Mutations in an antibody Fv designed against RelE

The target was the addiction module toxin RelE from Frankiaceae.

Target sequence: MIVDWTGEFDRWLTRAEDQGGRLLAVVVALLQALAELPARPTEESATFKRVRQARRHELWRVAHPFEPDVAVRIICWFPEDDRVVLALIGFDKKPIGDVFYASASARGEALVDAWLRRQEGGAQ

Starting Fv, numbered sequentially along each chain: VH: QVQLVQSGAEVKKPGASVKVSCKAFGYNVTFSAMHWVRQAPGQGLEWVGWIHFRTGTTNYAQKFQGRVTMTRDTSISTAYMELSRLRSDDTAVYYCARSTHYKLALDIWGQGTMVTVSS VL: DIQMTQSPSSVSASVGDRVTIACRASESVDSLLNWYQQRPGKAPQLLIYAATSLQSGVPSRFSGSGSGTDFTLTINSLQPEDFATYYCQQSYKLPVTFGGGTKLEIK

The predicted pose of the binder on its target:
Amino acid sequence: MIVDWTGEFDRWLTRAEDQGGRLLAVVVALLQALAELPARPTEESATFKRVRQARRHELWRVAHPFEPDVAVRIICWFPEDDRVVLALIGFDKKPIGDVFYASASARGEALVDAWLRRQEGGAQ
Amino acid sequence: QVQLVQSGAEVKKPGASVKVSCKAFGYNVTFSAMHWVRQAPGQGLEWVGWIHFRTGTTNYAQKFQGRVTMTRDTSISTAYMELSRLRSDDTAVYYCARSTHYKLALDIWGQGTMVTVSS
Amino acid sequence: DIQMTQSPSSVSASVGDRVTIACRASESVDSLLNWYQQRPGKAPQLLIYAATSLQSGVPSRFSGSGSGTDFTLTINSLQPEDFATYYCQQSYKLPVTFGGGTKLEIK
Repeated sequence: MIVDWTGEFDRWLTRAEDQGGRLLAVVVALLQALAELPARPTEESATFKRVRQARRHELWRVAHPFEPDVAVRIICWFPEDDRVVLALIGFDKKPIGDVFYASASARGEALVDAWLRRQEGGAQ
Repeated sequence: QVQLVQSGAEVKKPGASVKVSCKAFGYNVTFSAMHWVRQAPGQGLEWVGWIHFRTGTTNYAQKFQGRVTMTRDTSISTAYMELSRLRSDDTAVYYCARSTHYKLALDIWGQGTMVTVSS
Repeated sequence: DIQMTQSPSSVSASVGDRVTIACRASESVDSLLNWYQQRPGKAPQLLIYAATSLQSGVPSRFSGSGSGTDFTLTINSLQPEDFATYYCQQSYKLPVTFGGGTKLEIK
């Protein structure tokens, strides 16, 4: 799949690149896992899980759950063009429970809304 | 087609400065970084530094700290590298090269700009 | 800084040969290791990224392997266009560093 991302994700990724090291290696591996997807996931796995708190857009979470030094998560969304995946939000700290994902999903859905407006609003 | 086009060759005297431009075509520069890599005649590749287009954040190899300045103008998809206090061992071809975050690899290179420093 | 050491510095080979080029990092770079080809008078071109991933448009006779500190570029069945200089490069930590290069020449 073609991996695209938001400006917020780009800023987060830039910080990871400046830090370097294991964090960066994990982030790149997760982005490659997205790029290697043949189509949007239809089933959950250790790597790809649904964000259950997302009510307006189907958000997914990409993780490497067995990296003991790094707890990286990427929230992503699949546009109607099944060739593209949009990386929305990255974080490098272990998420704490449902409260975290409620906040992350609300922000992720706002980012999807903004992205959709820019796609349509190339005319408005 | 994705392409990087650099400014033309330059001949400078020791102590002068040079500013090389690199214009990007065919992709959105805001989500990319531009690297600068040089190659002295008959030598290998040497990383000079990078700039992130969106943030303007830079990182320079220690060897060039204090002598190099990297800038960009997102509105014209152009990155710049300025090297000051030139000396003869700065004679090299200077390449710009794009990286994408998920590869962290230099997948598109400019044609190179020869900078010759001679007295 | 992470020092990248390539070996051999040059190799002579014939069309159809299998060639391997080694790259060793002074500390682990995980899988953040790239390979480039540079033909005389040309800019480098990406061959392999992330140690093993083939860049789009690169022939399948090229392959990369390794992780951590020891990496190998393999060229199966050399073609005339493969005679060039090859560089490894790590993206694990700043500053970005390249190997010294391996020149592949016609025997």

All structures and effects on binding described here were computed, not measured.

Round 1. VH F31I was paired with VL L32I. The phenylalanine in CDR-H1 had rested on target W5 and D10, and the leucine in CDR-L1 on the helical target residues L24, A25 and V28. The pair was predicted to be tolerated, without gain, and the start remained the working design. VH I31 only grazed target V3 and W5, and VL I32 kept just A25. New contacts elsewhere, including a salt bridge from VH R54 to target D4, may have compensated.

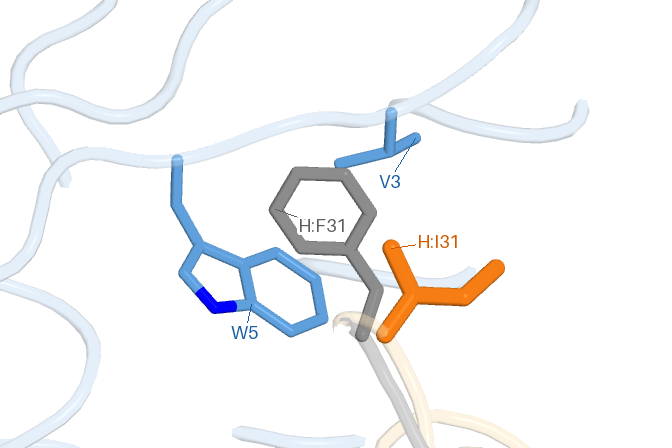
VH F31I near target V3 and W5, with the old binder superposed on the new pose, the old side chain gray, the new one orange and target residues blue. In every panel, a dashed line is a polar contact in that particular model; some don't hold up in repeat predictions, and the text doesn't count them.

Round 2. VH T55I changed a CDR-H2 threonine that only brushed target R11 and T14. The calculation strongly disfavored it. No reliable binding pose emerged, and such slight original contacts did not explain so large an effect.

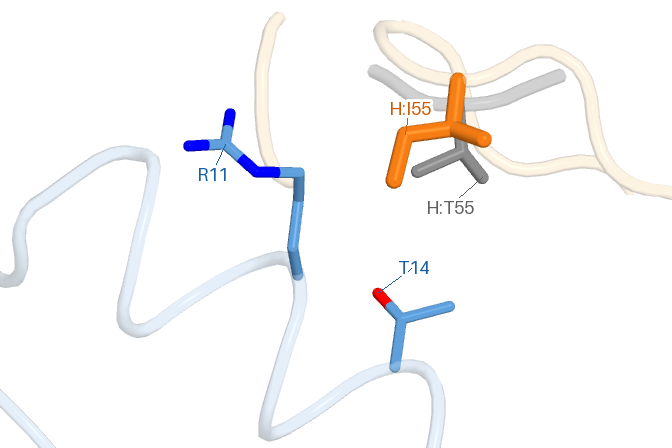
VH T55I beside target R11 and T14, overlaid on the working design's pose.

Round 3. VL L32W put an indole where leucine had lain against target L24, A25 and V28. This was predicted to be very damaging. The Fv could no longer be placed with confidence, probably because the space against the helix, which had accepted leucine or isoleucine, was too tight for tryptophan.

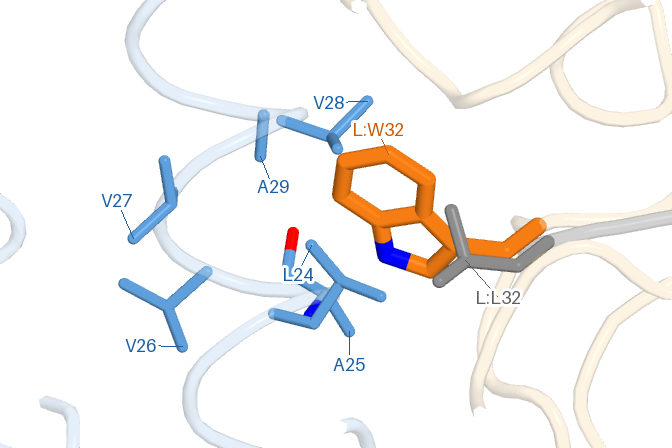
VL L32W against target L24 through A29, overlaid on the working design's pose.

Round 4. VH Y102R, in CDR-H3, came with VL L32N. The tyrosine had touched target L31, and the leucine the neighboring L24, A25 and V28. The variant was a far poorer predicted binder. Its pose was uncertain. Both mutations brought strongly polar groups to a hydrophobic surface, so either could have been responsible.

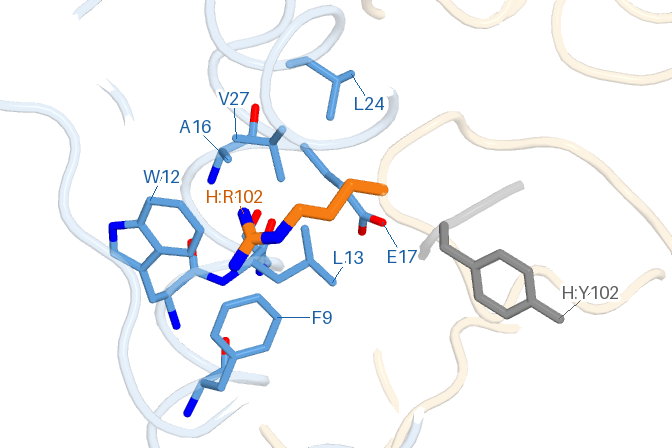
VH Y102R overlaid on the working design's pose, with target residues including W12, L13, E17 and L24.

Round 5. VH H101N replaced a CDR-H3 histidine that lay against target W5, L13 and E17 and hydrogen-bonded to D10 and E17. The mutation was predicted to be severely harmful. No dependable complex was modelled. Asparagine can also form hydrogen bonds, so the likelier loss was the ring's reach and packing surface.

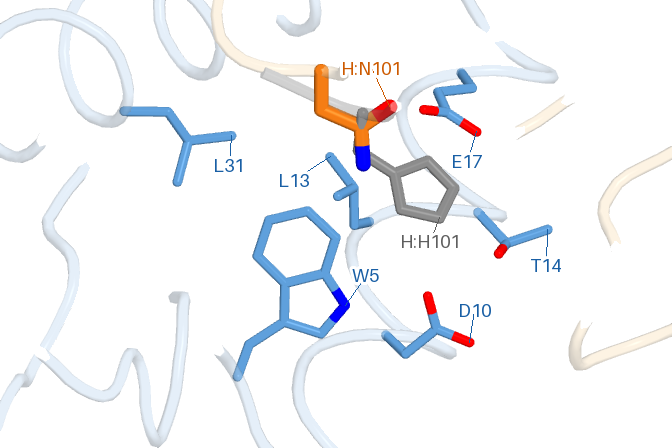
VH H101N among target W5, D10, L13 and E17.

Round 6. VH L104W and VL L32Y enlarged two leucines. The first, in CDR-H3, had contacted target E17, L24 and V28, and the second target L24, A25 and V28. The combination was heavily disfavored by the calculation. It gave no trustworthy pose. Large rings converging on the same patch of helix may have overcrowded it, although their effects could not be separated.

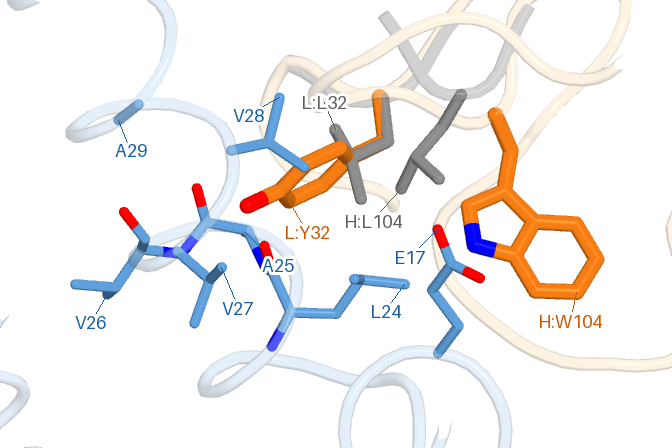
VL L32Y and VH L104W near target E17, L24, A25 and V28, overlaid on the working design's pose.

Round 7. VH H101Y and VH Y102F altered adjacent CDR-H3 residues, the histidine that met target W5, D10, L13 and E17 and the tyrosine on target L31. Together they were predicted to be harmless but no better, and were not kept. Y101 preserved the packing on target W5, L13 and E17 without the hydrogen bonds, while F102 touched W5 and L31. Set beside round 5, this suggested that a ring at VH 101 mattered more than its polar contacts.

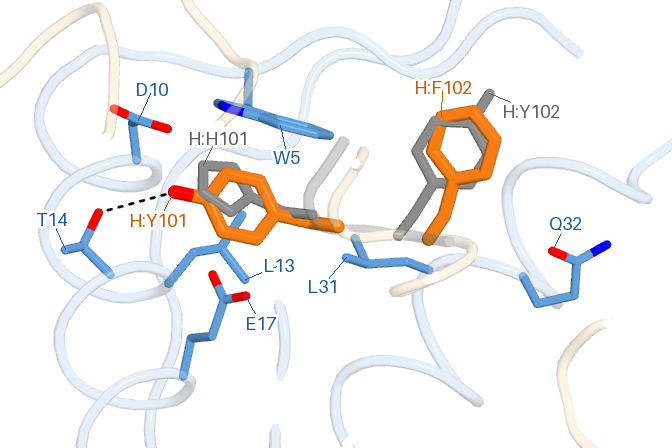
VH H101Y and Y102F with target W5, L13, E17 and L31.

Round 8. VL S31F replaced a CDR-L1 serine that had no consistent contact with the target. It was predicted to be advantageous and entered the working design. The new ring covered target A25, V28 and A29. These small nonpolar side chains offered a surface suited to a flat ring, and burying it probably extended the hydrophobic contact made by VL L32.

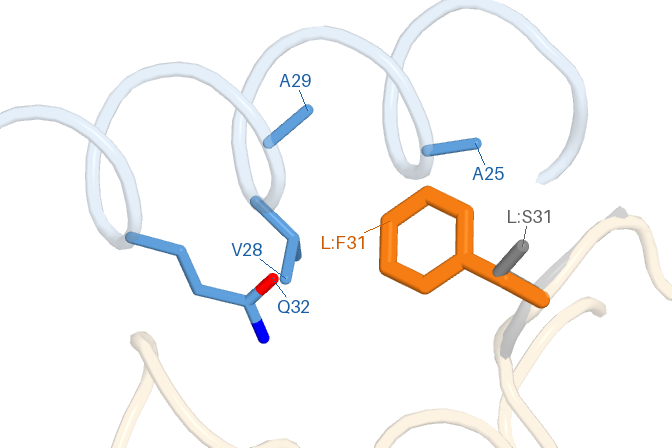
VL S31F beside target A25, V28, A29 and Q32.

Round 9. VL D30F removed a CDR-L1 aspartate that formed a salt bridge with target R22 and touched A25. The result was a poorer predicted binder and was set aside. Phenylalanine still reached both residues, but packing apparently could not replace the charge pair. A hydrogen bond from VH H52 to target E17 also disappeared.

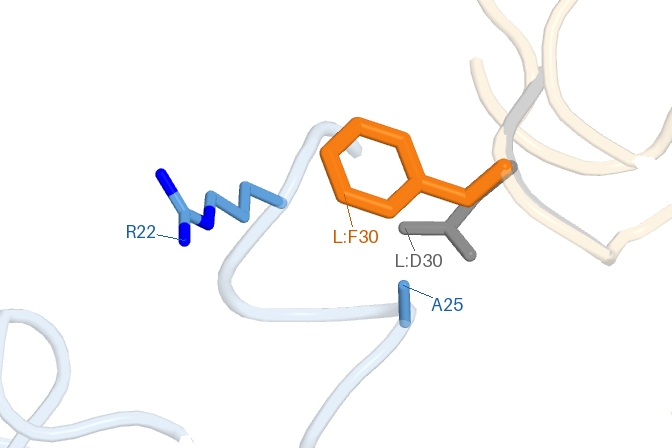
VL D30F with target R22 and A25.

Round 10. VL S53K, in CDR-L2, was combined with VL L94P, in CDR-L3. The serine had made no lasting contact, and the leucine had skimmed target E17 and D18. The calculation favored the pair, and both were carried forward. K53 lay along target Q32 and formed a salt bridge with E36, while P94 only grazed E17, D18 and Q19. The new charge pair was the more obvious explanation, but proline may also have stiffened its loop, and neither was tested alone.

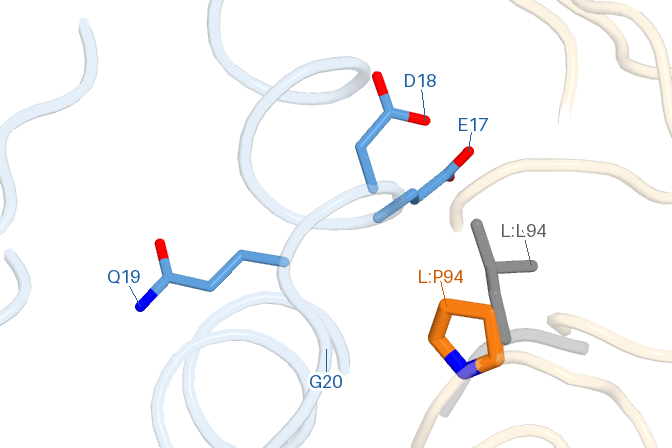
VL L94P near target E17, D18, Q19 and G20.

Round 11. VH H52D and VL F31T replaced a CDR-H2 histidine resting on target T14 and the ring covering target A25, V28 and A29. This was predicted to be harmful. VH D52 sat near the like charges of target D10 and E17, VL T31 made no stable contact, and VH R54 lost its salt bridge to D10. Repulsion and lost hydrophobic burial could both have contributed.

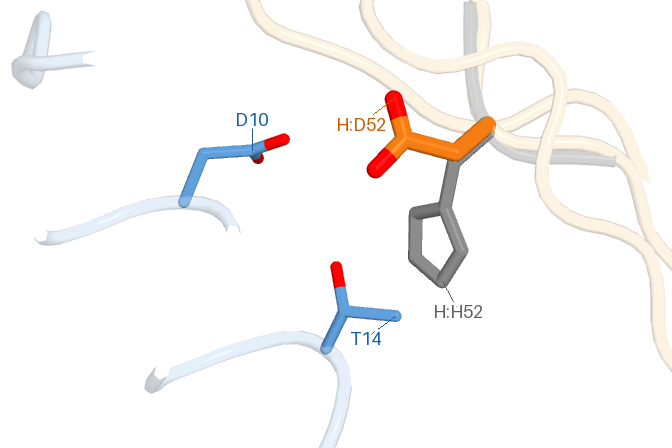
VH H52D near target D10 and T14, with the old binder superposed on the new pose.

Round 12. VH F31T was made alongside VH T57V, in CDR-H2. The phenylalanine had contacted target W5 and D10, whereas the threonine scarcely reached D18. Predicted binding was essentially unchanged, so the working design stood. T31 retained target W5, V57 settled on T14, and VH H52 regained its hydrogen bond to E17. Small losses and gains may have cancelled.

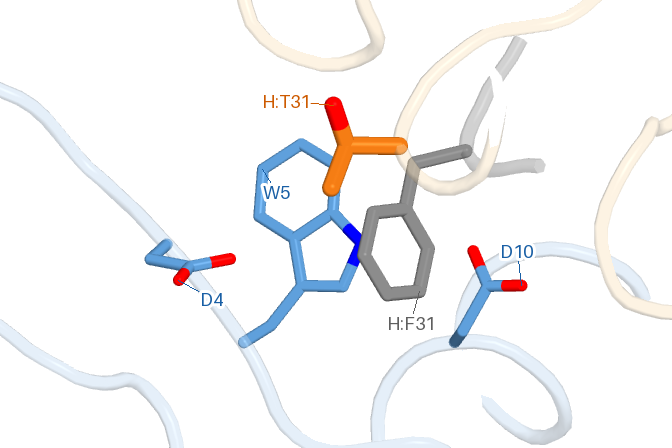
VH F31T beside target D4, W5 and D10.

Round 13. VL F31D and VL P94F changed the ring on target A25, V28 and A29 and the proline bordering target E17, D18 and Q19. The pair was predicted to be highly damaging. No convincing pose remained. A carboxylate would be costly to bury against that nonpolar patch, though added bulk at VL 94 might also have interfered.

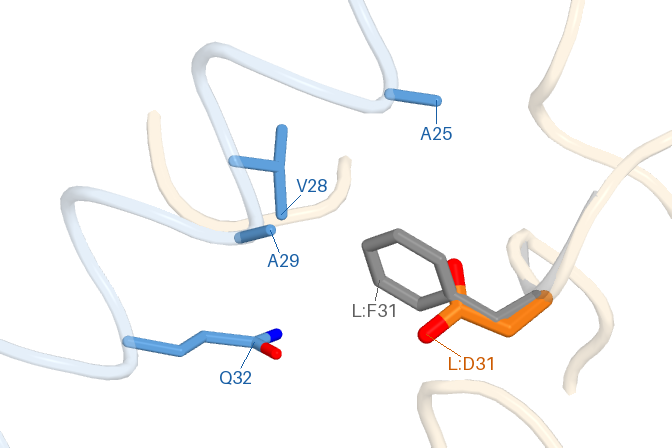
VL F31D near target A25, V28, A29 and Q32, overlaid on the working design's pose.

Round 14. VH T30F, at a CDR-H1 position in glancing contact with target D10, accompanied VL F31Y, on the target patch of A25, V28 and A29. The calculation was indifferent, and neither was retained. VH F30 found no regular partner. VL Y31 kept the packing and added hydrogen bonds to the target backbone at A25 and A29, while VH H101 lost its bond to D10. The ring itself seemed to be what counted at VL 31.

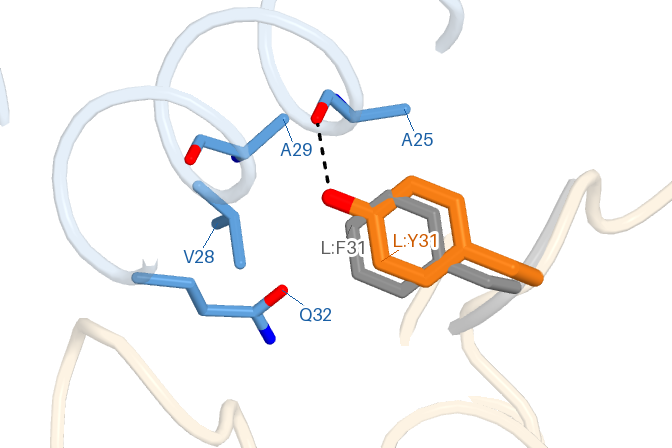
VL F31Y with target A25, V28, A29 and Q32.

Round 15. VH R54S and VH Y102V shortened two side chains. The CDR-H2 arginine had formed a salt bridge with target D10 but lay close to R11. The tyrosine had touched target W5 and L31, with its backbone hydrogen-bonded to Q32. The pair was predicted to be helpful and was kept. S54 hydrogen-bonded to target D10 without bringing a positive charge near R11, and V102 preserved the tyrosine's contacts while also packing against Q32. Reduced repulsion, a snugger fit or both could have accounted for the gain.

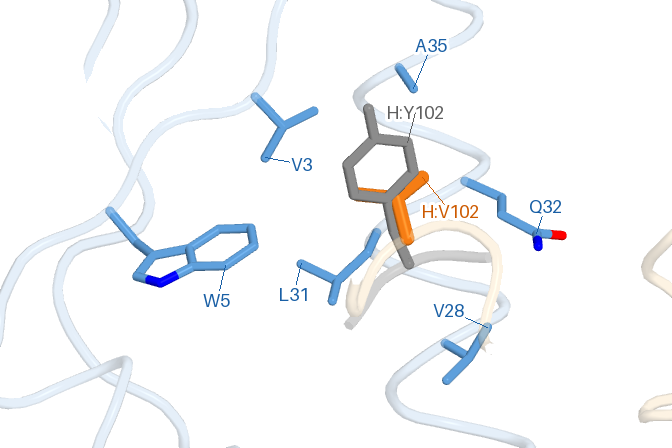
VH Y102V among target W5, V28, L31 and Q32.

The best design was the one from round 15, carrying VH R54S and Y102V with VL S31F, S53K and L94P. It was a far better predicted binder than the start, and its interface was modelled with confidence.

Final sequence: VH: QVQLVQSGAEVKKPGASVKVSCKAFGYNVTFSAMHWVRQAPGQGLEWVGWIHFSTGTTNYAQKFQGRVTMTRDTSISTAYMELSRLRSDDTAVYYCARSTHVKLALDIWGQGTMVTVSS VL: DIQMTQSPSSVSASVGDRVTIACRASESVDFLLNWYQQRPGKAPQLLIYAATKLQSGVPSRFSGSGSGTDFTLTINSLQPEDFATYYCQQSYKPPVTFGGGTKLEIK

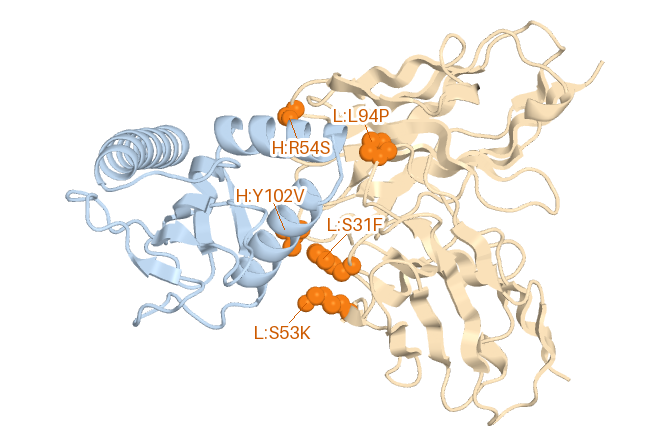
The final complex, with the target pale blue, the binder pale orange and side chains that differ from the start as orange spheres.

Overall, the predictions favored a binder that covered the target's nonpolar helical face from L24 to L31 with well-fitted side chains: an aromatic ring at VL 31, medium aliphatic residues at VL 32 and VH 104, and a hydrophobic residue at VH 102, where valine sufficed. They also favored a ring at VH 101, histidine or tyrosine, against target W5 and L13. VH 31 was more forgiving.

Around that core, the preferred design matched the target's polar groups, with acidic VL D30 at R22, basic VL K53 at E36, and neutral VH S54 at D10. VH W50 on target E17 and VL Y92 on target G21 and R22 persisted but were never varied. The predictions argued against tryptophan at VL 32, asparagine at VH 101, isoleucine at VH 55 and trading the VL D30 salt bridge for packing. On the weaker evidence of paired mutations, they also discouraged acids at VH 52 or VL 31, extra bulk at VH 104, and strongly polar residues at VL 32 or VH 102.